# Fitting a nanobody to the helices of a DUF465 protein

How does a binder grip a helical surface where greasy side chains lie among charged and polar ones? Covering hydrocarbon releases water, but covering a polar group can be costly unless the binder offers it a new partner. This is the problem posed by our target, a DUF465 domain-containing protein from Pseudomonadota.

Target sequence: MQTEHLDHALEQEFAGHGQTIHNLKVSDPAFKSLLELNHQIWREIHNIENGVTAASDDYLTALRKQRLSILDDVARHISAAEQ

Starting nanobody: QVQLQESGGGLVQAGGSLTLSCAVSGLTFRNYTMGWFRQAPGKEREFVAAIFGYVDFTYYTDSVKGRFTISRDNAKNTVFLQMNSLKPEDTAVYYCAALRGISFRDLKRPDGYDYWGQGTQVTVSS

Predicted structure:
């Protein structure tokens, strides 16, 4: 389940880059850590939005801001690997 | 092996200030939420403050808001607790703790944390 959600979310954000993402997951520990962090933040946001976890608006905002920053970092890794 | 080492405790008069430090080794510091807990004699260990590694977020128990500030230096693998306007009820052993990842629910719970320091005594005299 966690792997499936992670792959699905990244495939939508980075359509056409699936092979690069796969190769980086296997070969680059820093990239793998970014994906794990993205998944953790995505799940926390999901649980808050669906009412599973009670949290403040400030916390949800902080999570959303950080996820955007992580996705930017993921994009940079993908771009570097495809050069 | 993971090690958390607190320092900076001591005796201070009410209204005074102290800065606690916690040096962390043996883990990827940025991946961990860092928390401070305290335990007064005869009481359970209670949450004081937490700071996330990747998310720009800090959280405090109500009794310390406005008086305590948690911060971290990711380059030095160190977390800090600046304690101002200290009161006798702040007297306790203060513990540094590390929680892998991000969880608002777990950050306030002692059993949610993976690693703990040995503690440093803070005594606030009237």
């Amino acid at each position: 389940m966690q792997t499936e959600h992670l792959d699905h979310a990244l495939e939508q954000e980075f359509a056409g880059h699936g092979q690069t993402i796969h190769n980086l997951k296997v070969s680059d520990p820093a990239f793998k850590s970014l994906l794990e962090l993205n998944h953790q933040i995505w799940r926390e946001i999901h649980n808050i939005e669906n009412g599973v976890t009670a949290a403040s608006d400030d916390y949800l905002t902080a999570l959303r801001k950080q996820r955007l920053s992580i996705l930017d970092d993921v994009a940079r890794h993908i771009s570097a690997a495809e050069q | 092996q993971v090690q958390l080492q607190e320092s900076g405790g001591g005796l201070v008069q009410a209204g005074g200030s102290l800065t606690l430090s916690c040096a962390v080794s043996g883990l990827t510091f940025r991946n961990y939420t860092m928390g401070w807990f305290r335990q007064a004699p005869g009481k359970e260990r209670e949450f004081v403050a937490a700071i996330f590694g990747y998310v720009d977020f800090t959280y405090y128990t109500d009794s310390v808001k406005g008086r305590f500030t948690i911060s971290r230096d990711n380059a030095k693998n160190t977390v800090f607790l600046q304690m101002n306007s200290l009161k006798p009820e702040d007297t306790a052993v203060y513990y540094c703790a590390a929680l892998r990842g991000i969880s608002f629910r777990d950050l306030k719970r002692p059993d949610g944390y993976d690693y703990w320091g040995q503690g440093t005594q803070v005594t606030v005299s009237s």

Every structure and outcome here is a computer's prediction of the interface, not a laboratory measurement. Numbering runs sequentially along each chain, without an antibody scheme, and CDR1, CDR2 and CDR3 are the nanobody's binding loops. Each variant makes one change to the template, the best design so far. The starting template cannot be placed on the target with confidence.

## F104Y

What does adding a hydroxyl to the binder's Phe104, in CDR3, do?

Prediction: F104Y is predicted to be neutral. The ring survives and can now hydrogen-bond, but neither version docks reliably. The template stays.

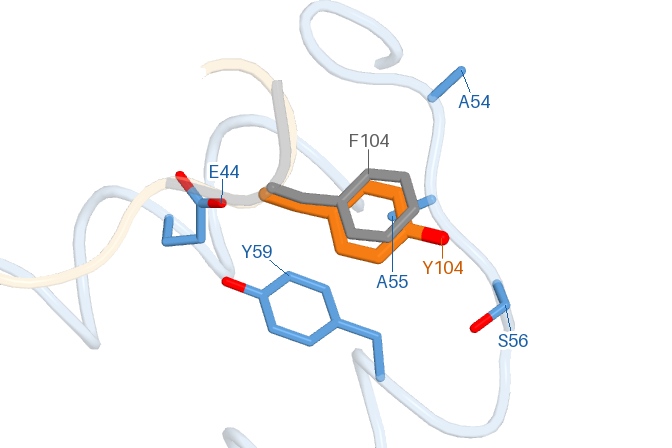
F104Y near target Glu44, Ser56 and Tyr59, with the old side chain gray, the new one orange and target residues blue. In every panel, a dashed line is a polar contact in that particular model; the text goes by what most predictions agree on, which may be fewer bonds.

## I102M

Can methionine stand in for Ile102 in CDR3?

Prediction: This variant scores below the template. Both side chains are hydrophobic, but methionine is unbranched and more flexible. Shape may therefore matter here, although there is no dependable pose to check.

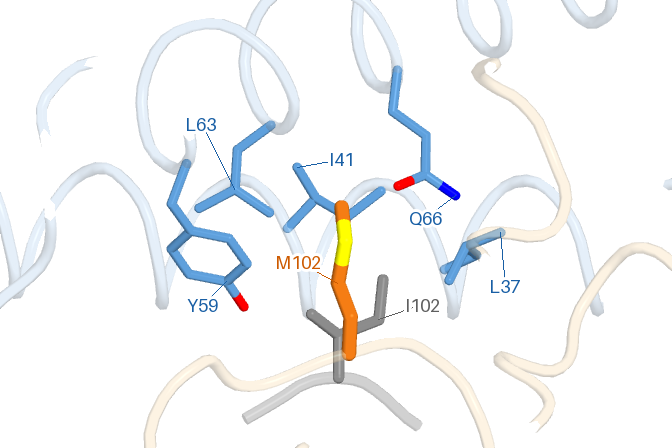
I102M near target Leu37, Ile41, Tyr59, Leu63 and Gln66.

## F57Y

How does tyrosine compare with Phe57 in CDR2?

Prediction: F57Y is predicted to be tolerated, with no real gain. A pose does emerge, with the new ring against the target's Asp58, Tyr59 and Ala62, but the template keeps phenylalanine.

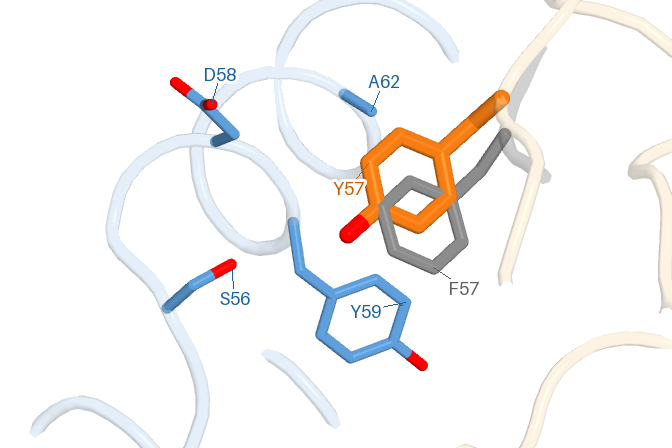
F57Y beside target Ser56, Asp58, Tyr59 and Ala62.

## F57E

What if that ring becomes an acid?

Prediction: F57E is expected to reduce affinity. Its placement is uncertain. If glutamate sits where tyrosine did, it removes a broad packing surface and brings negative charge toward the target's Asp58.

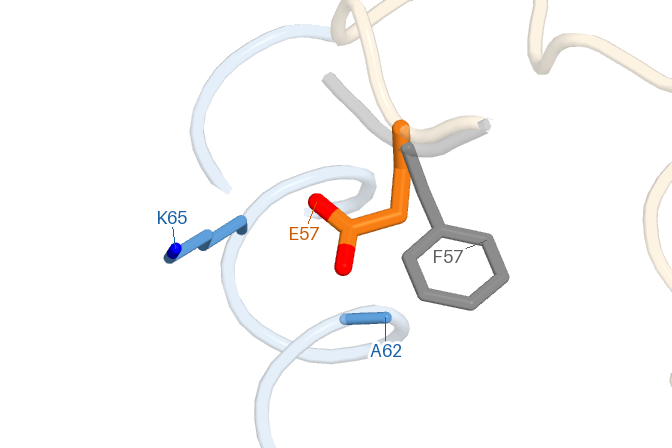
F57E near target Ala62 and Lys65, with the old binder laid onto the new pose.

## Y54P

Does it matter if proline replaces the binder's Tyr54 in CDR2?

Prediction: The change is predicted to be neutral and is not kept. Proline removes the aromatic ring and restricts the backbone, but with both poses unresolved, the tie says little about tyrosine's role.

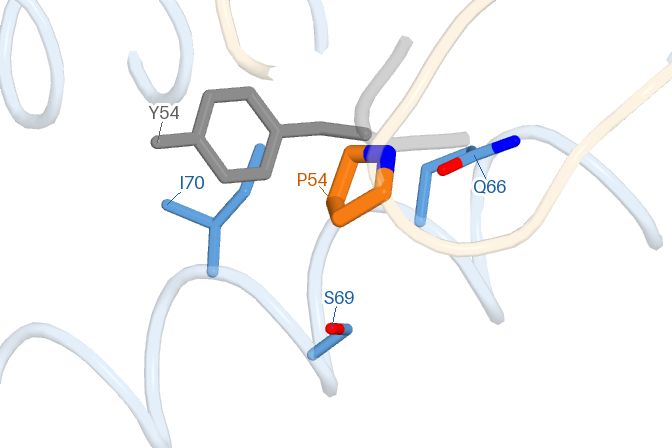
Y54P near target Gln66, Ser69 and Ile70, with the old binder laid onto the new pose.

## F52N

How does a small amide fare in place of Phe52 in CDR2?

Prediction: F52N is predicted to be deleterious. Asparagine is shorter and polar, so lost hydrophobic bulk is a plausible cause, though no trustworthy contacts confirm it.

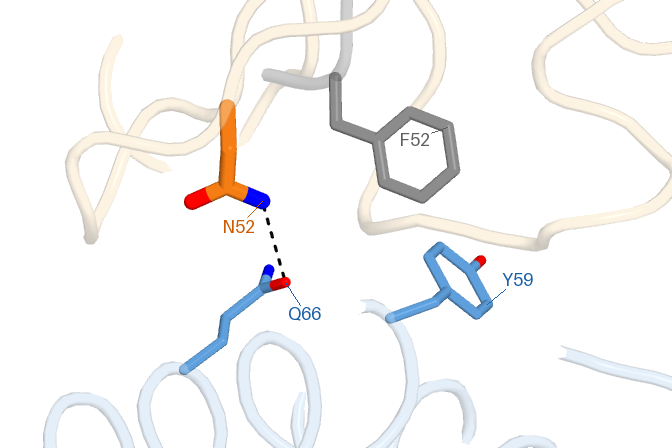
F52N near target Tyr59 and Gln66.

## F52V

And valine, which is small but nonpolar?

Prediction: Valine also scores below the template, again without a settled pose. Hydrophobicity alone seems insufficient, and the side chain may need more reach.

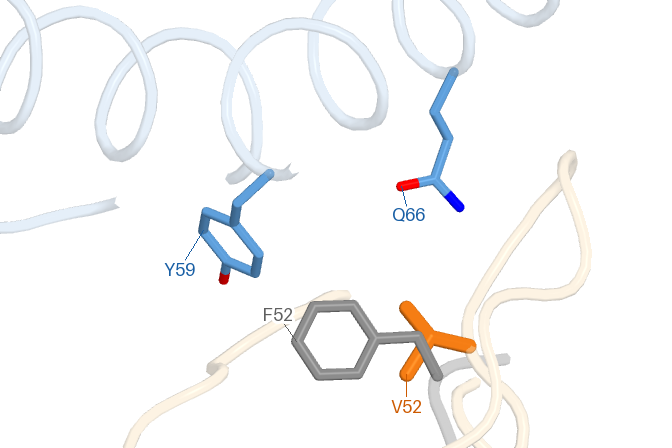
F52V near target Tyr59 and Gln66.

## G101M

What happens when Gly101 in CDR3 gains a long side chain?

Prediction: G101M is expected to leave affinity about the same. The variant docks with methionine against the target's Gln40, so there appears to be room, but the template retains glycine.

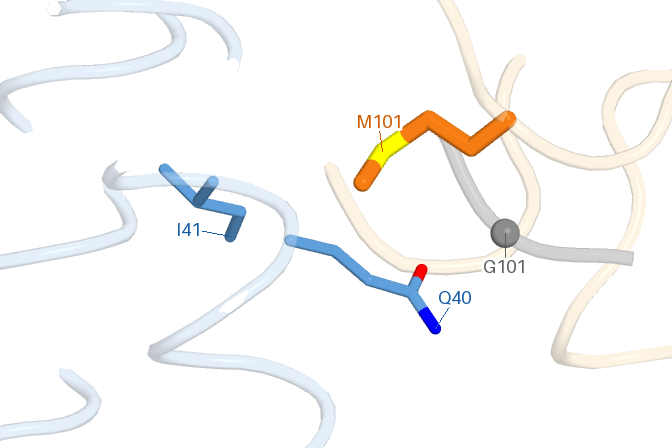
G101M beside target Gln40 and Ile41.

## F57G

What if the binder's position 57 has no side chain at all?

Prediction: F57G is predicted to be damaging. No firm pose results. Since tyrosine matches phenylalanine while glutamate and glycine fall short, the ring is probably what counts.

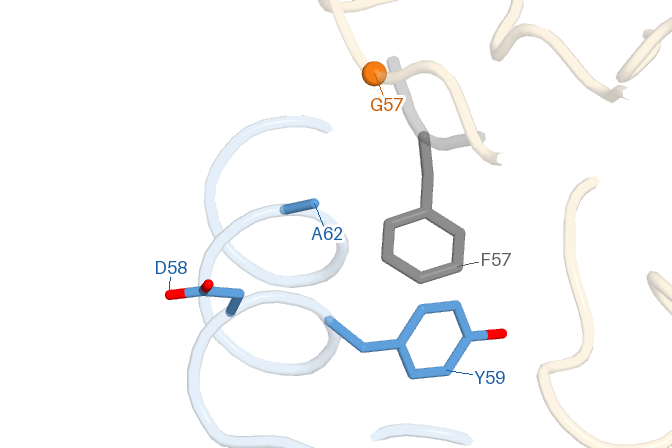
F57G near target Asp58, Tyr59 and Ala62.

## S103G

How does CDR3 respond when Ser103 becomes glycine?

Prediction: S103G scores level with the template, which stays. The loop loses a hydroxyl and gains flexibility, and its placement on the target remains unclear.

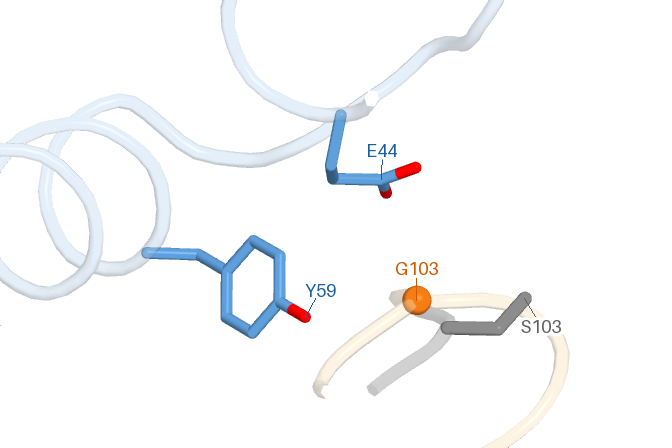
S103G near target Glu44 and Tyr59.

## I102S

Can serine take the place of the binder's Ile102?

Prediction: I102S is expected to reduce affinity. Neither design docks convincingly, but a small polar group presumably cannot supply the packing that isoleucine offers.

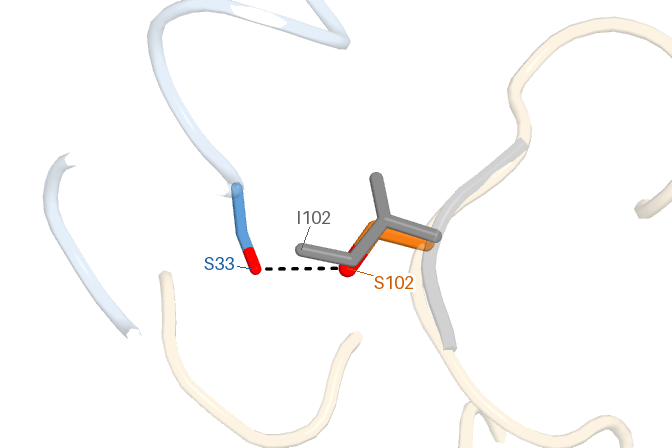
I102S near target Ser33, with the old binder laid onto the new pose.

## G53R

What follows from replacing Gly53 in CDR2 with arginine?

Prediction: G53R is predicted to be beneficial and becomes the template. The nanobody now takes a defined position, with Arg53 lying against the target's Leu37. Arginine has a hydrocarbon stem beneath its charged tip, which may let it cover a leucine that glycine cannot reach. Losing glycine's flexibility could also steady the loop.

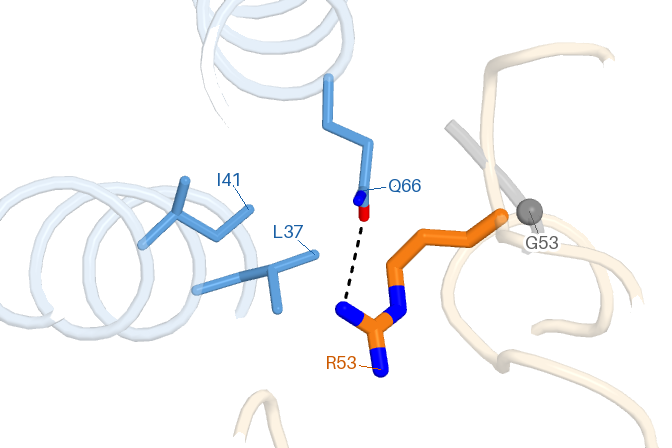
G53R beside target Leu37, Ile41 and Gln66, with the old binder laid onto the new pose.

## I102K

On this template, how does lysine do at the binder's position 102?

Prediction: I102K is predicted to be deleterious. In the template, Ile102 nestles against the target's Gln40, Ile41 and Glu44, and its backbone hydrogen-bonds to Tyr59. With lysine, the pose becomes unreliable. One might imagine a salt bridge to Glu44, but the site seems to prefer isoleucine's compact hydrocarbon.

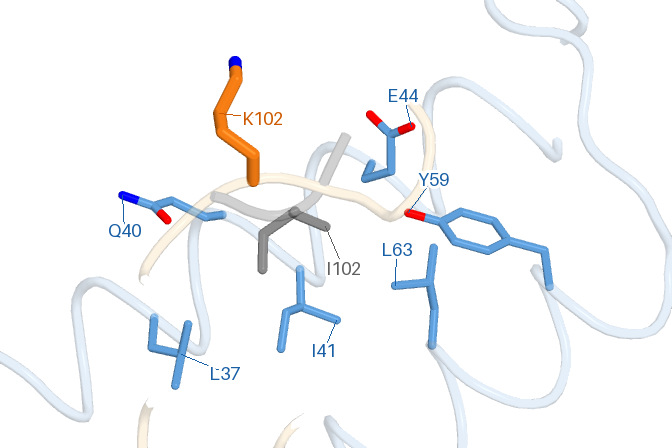
I102K among target Gln40, Ile41, Glu44 and Tyr59, with the variant laid onto the earlier design's pose.

## V55L

What difference does one more carbon make at the binder's Val55 in CDR2?

Prediction: V55L is expected to reduce affinity sharply. Valine rests on the target's Lys65 and Gln66, whereas the leucine variant has no credible placement. Leucine is longer and branches farther from the backbone, so it may crowd the helix.

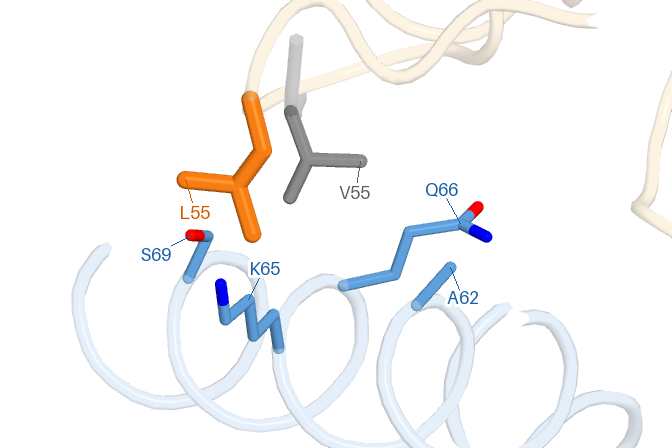
V55L near target Ala62, Lys65, Gln66 and Ser69, with the variant laid onto the earlier design's pose.

## F104L

Can leucine substitute for the binder's Phe104?

Prediction: This variant scores far below the template. Phe104 lies against the target's Tyr59 and hydrogen-bonds to it through the backbone, and with leucine the docking turns uncertain. Tyrosine was tolerated on the earlier template, which suggests that a flat aromatic face matters.

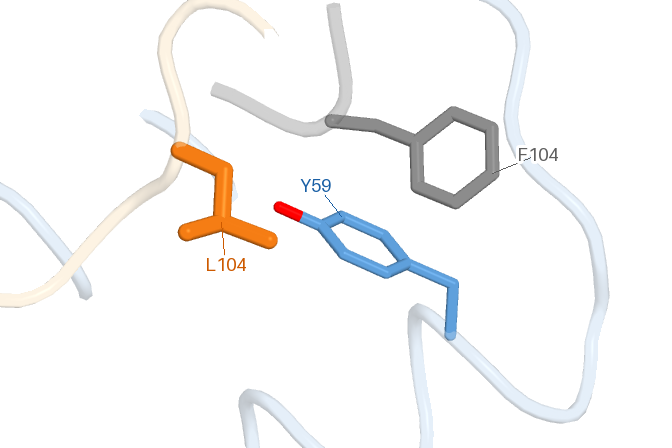
F104L near target Tyr59, with the variant laid onto the earlier design's pose.

## I102A

What about trimming the binder's Ile102 to alanine?

Prediction: I102A is predicted to be severely damaging, and the defined pose is lost. A lone methyl group probably cannot span the target's Gln40, Ile41 and Glu44 as isoleucine does.

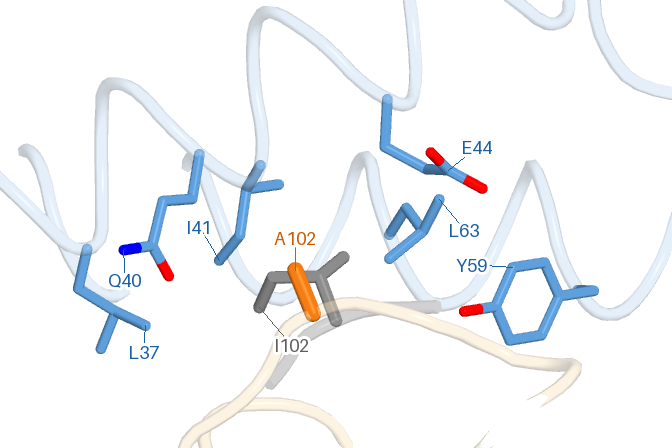
I102A among target Gln40, Ile41, Glu44 and Tyr59, with the variant laid onto the earlier design's pose.

## N31Y

What does tyrosine do in place of Asn31 in CDR1?

Prediction: N31Y is expected to enhance affinity greatly, and it joins G53R in the template. Asparagine touches the target's Leu37. Tyrosine instead lies across the target's Ala30, Ser33 and Leu34 and hydrogen-bonds to the Ala30 backbone. The binder's Tyr54 also gains contact with the target's Asp73. Tyrosine plausibly suits this patch because its ring covers nonpolar surface while its hydroxyl can find a polar partner.

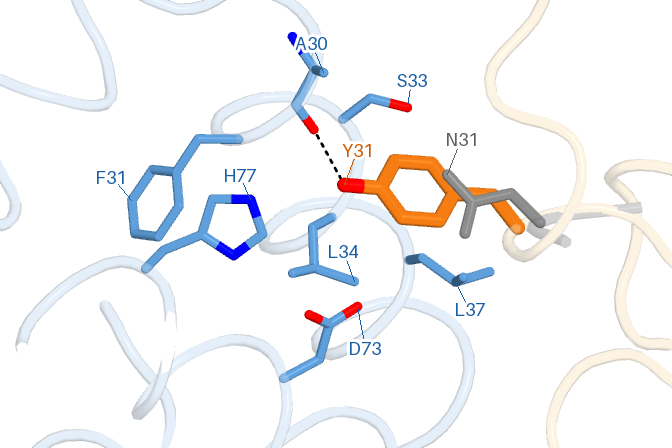
N31Y beside target Ala30, Ser33, Leu34 and Leu37.

## I102P

How does proline's nonpolar ring serve at the binder's position 102?

Prediction: Proline scores far below the template. It keeps isoleucine's contacts with the target's Gln40, Ile41 and Glu44 and a backbone hydrogen bond to Tyr59, but misses Leu63, which Ile102 reaches in this template. That loss may not explain so large a drop, and proline could also strain the loop. With methionine, serine, lysine and alanine all falling short too, isoleucine's particular shape appears important.

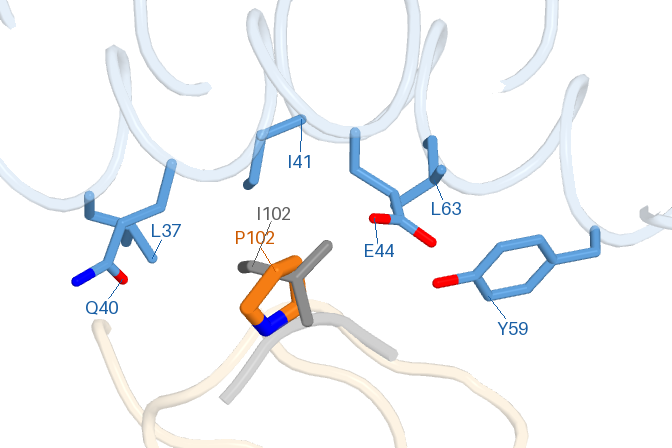
I102P among target Gln40, Ile41, Glu44, Tyr59 and Leu63.

## F52L

What happens when leucine replaces the binder's Phe52?

Prediction: F52L is predicted to be advantageous and is carried forward. Phenylalanine touches the target's Tyr59 and Ala62, and leucine only Tyr59. The binder also loses hydrogen bonds from Arg100 to the target's Gln40 and from the Phe104 backbone to Tyr59, while its Arg30 nears the target's like-charged Arg76. These contacts do not explain the gain. Leucine may keep hydrophobic reach that asparagine and valine lack, although those were tried on an earlier template.

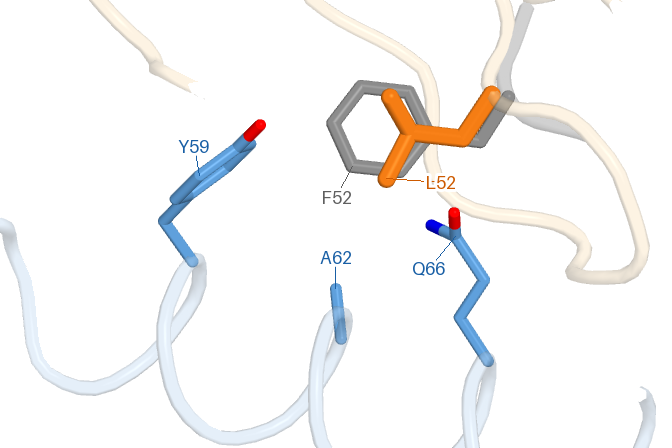
F52L beside target Tyr59, Ala62 and Gln66.

## The resulting design

The best design combines G53R, N31Y and F52L. It scores far above the start, and its interface is predicted with confidence.

Final nanobody: QVQLQESGGGLVQAGGSLTLSCAVSGLTFRYYTMGWFRQAPGKEREFVAAILRYVDFTYYTDSVKGRFTISRDNAKNTVFLQMNSLKPEDTAVYYCAALRGISFRDLKRPDGYDYWGQGTQVTVSS

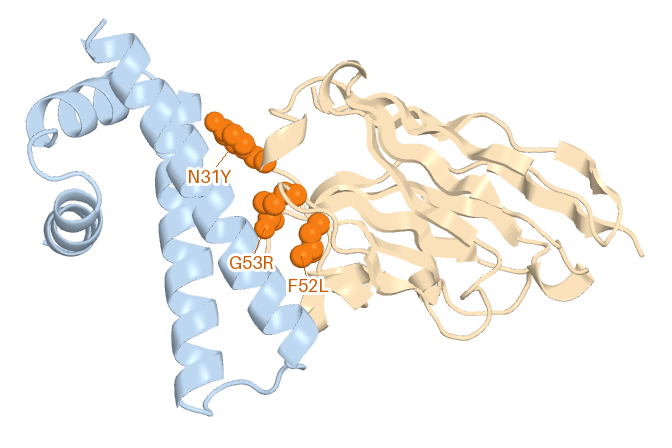
The final complex, with the target pale blue, the binder pale orange and the side chains that differ from the start as orange spheres.

## What does this target want from a binder?

In CDR1, the predictions favor tyrosine at 31, covering the target's Ala30, Ser33 and Leu34. In CDR2, they favor arginine at 53, which in the final model lies on the target's Leu37 and hydrogen-bonds to Gln66. They also favor leucine at 52 against the target's Tyr59, compact valine at 55 against Lys65 and Gln66, and an aromatic ring at 57 over Asp58, Tyr59 and Ala62. In CDR3, they favor isoleucine at 102, reaching the target's Ile41 and Leu63, and an aromatic ring at 104 against Tyr59.

Other modelled contacts are less well tested. The binder's Tyr54 covers the target's Leu34, Ser69 and Ile70 and hydrogen-bonds to Asp73. Binder Arg30 forms a salt bridge with that same aspartate, and binder Arg100 hydrogen-bonds to the target's Ser33.

The predictions argue against small side chains at binder position 52, leucine at 55 or 104, glutamate or glycine at 57, and every replacement tried at 102. Overall they favor closely fitted nonpolar surfaces with polar groups that find partners, and even a swap between similar hydrophobic residues can upset that fit.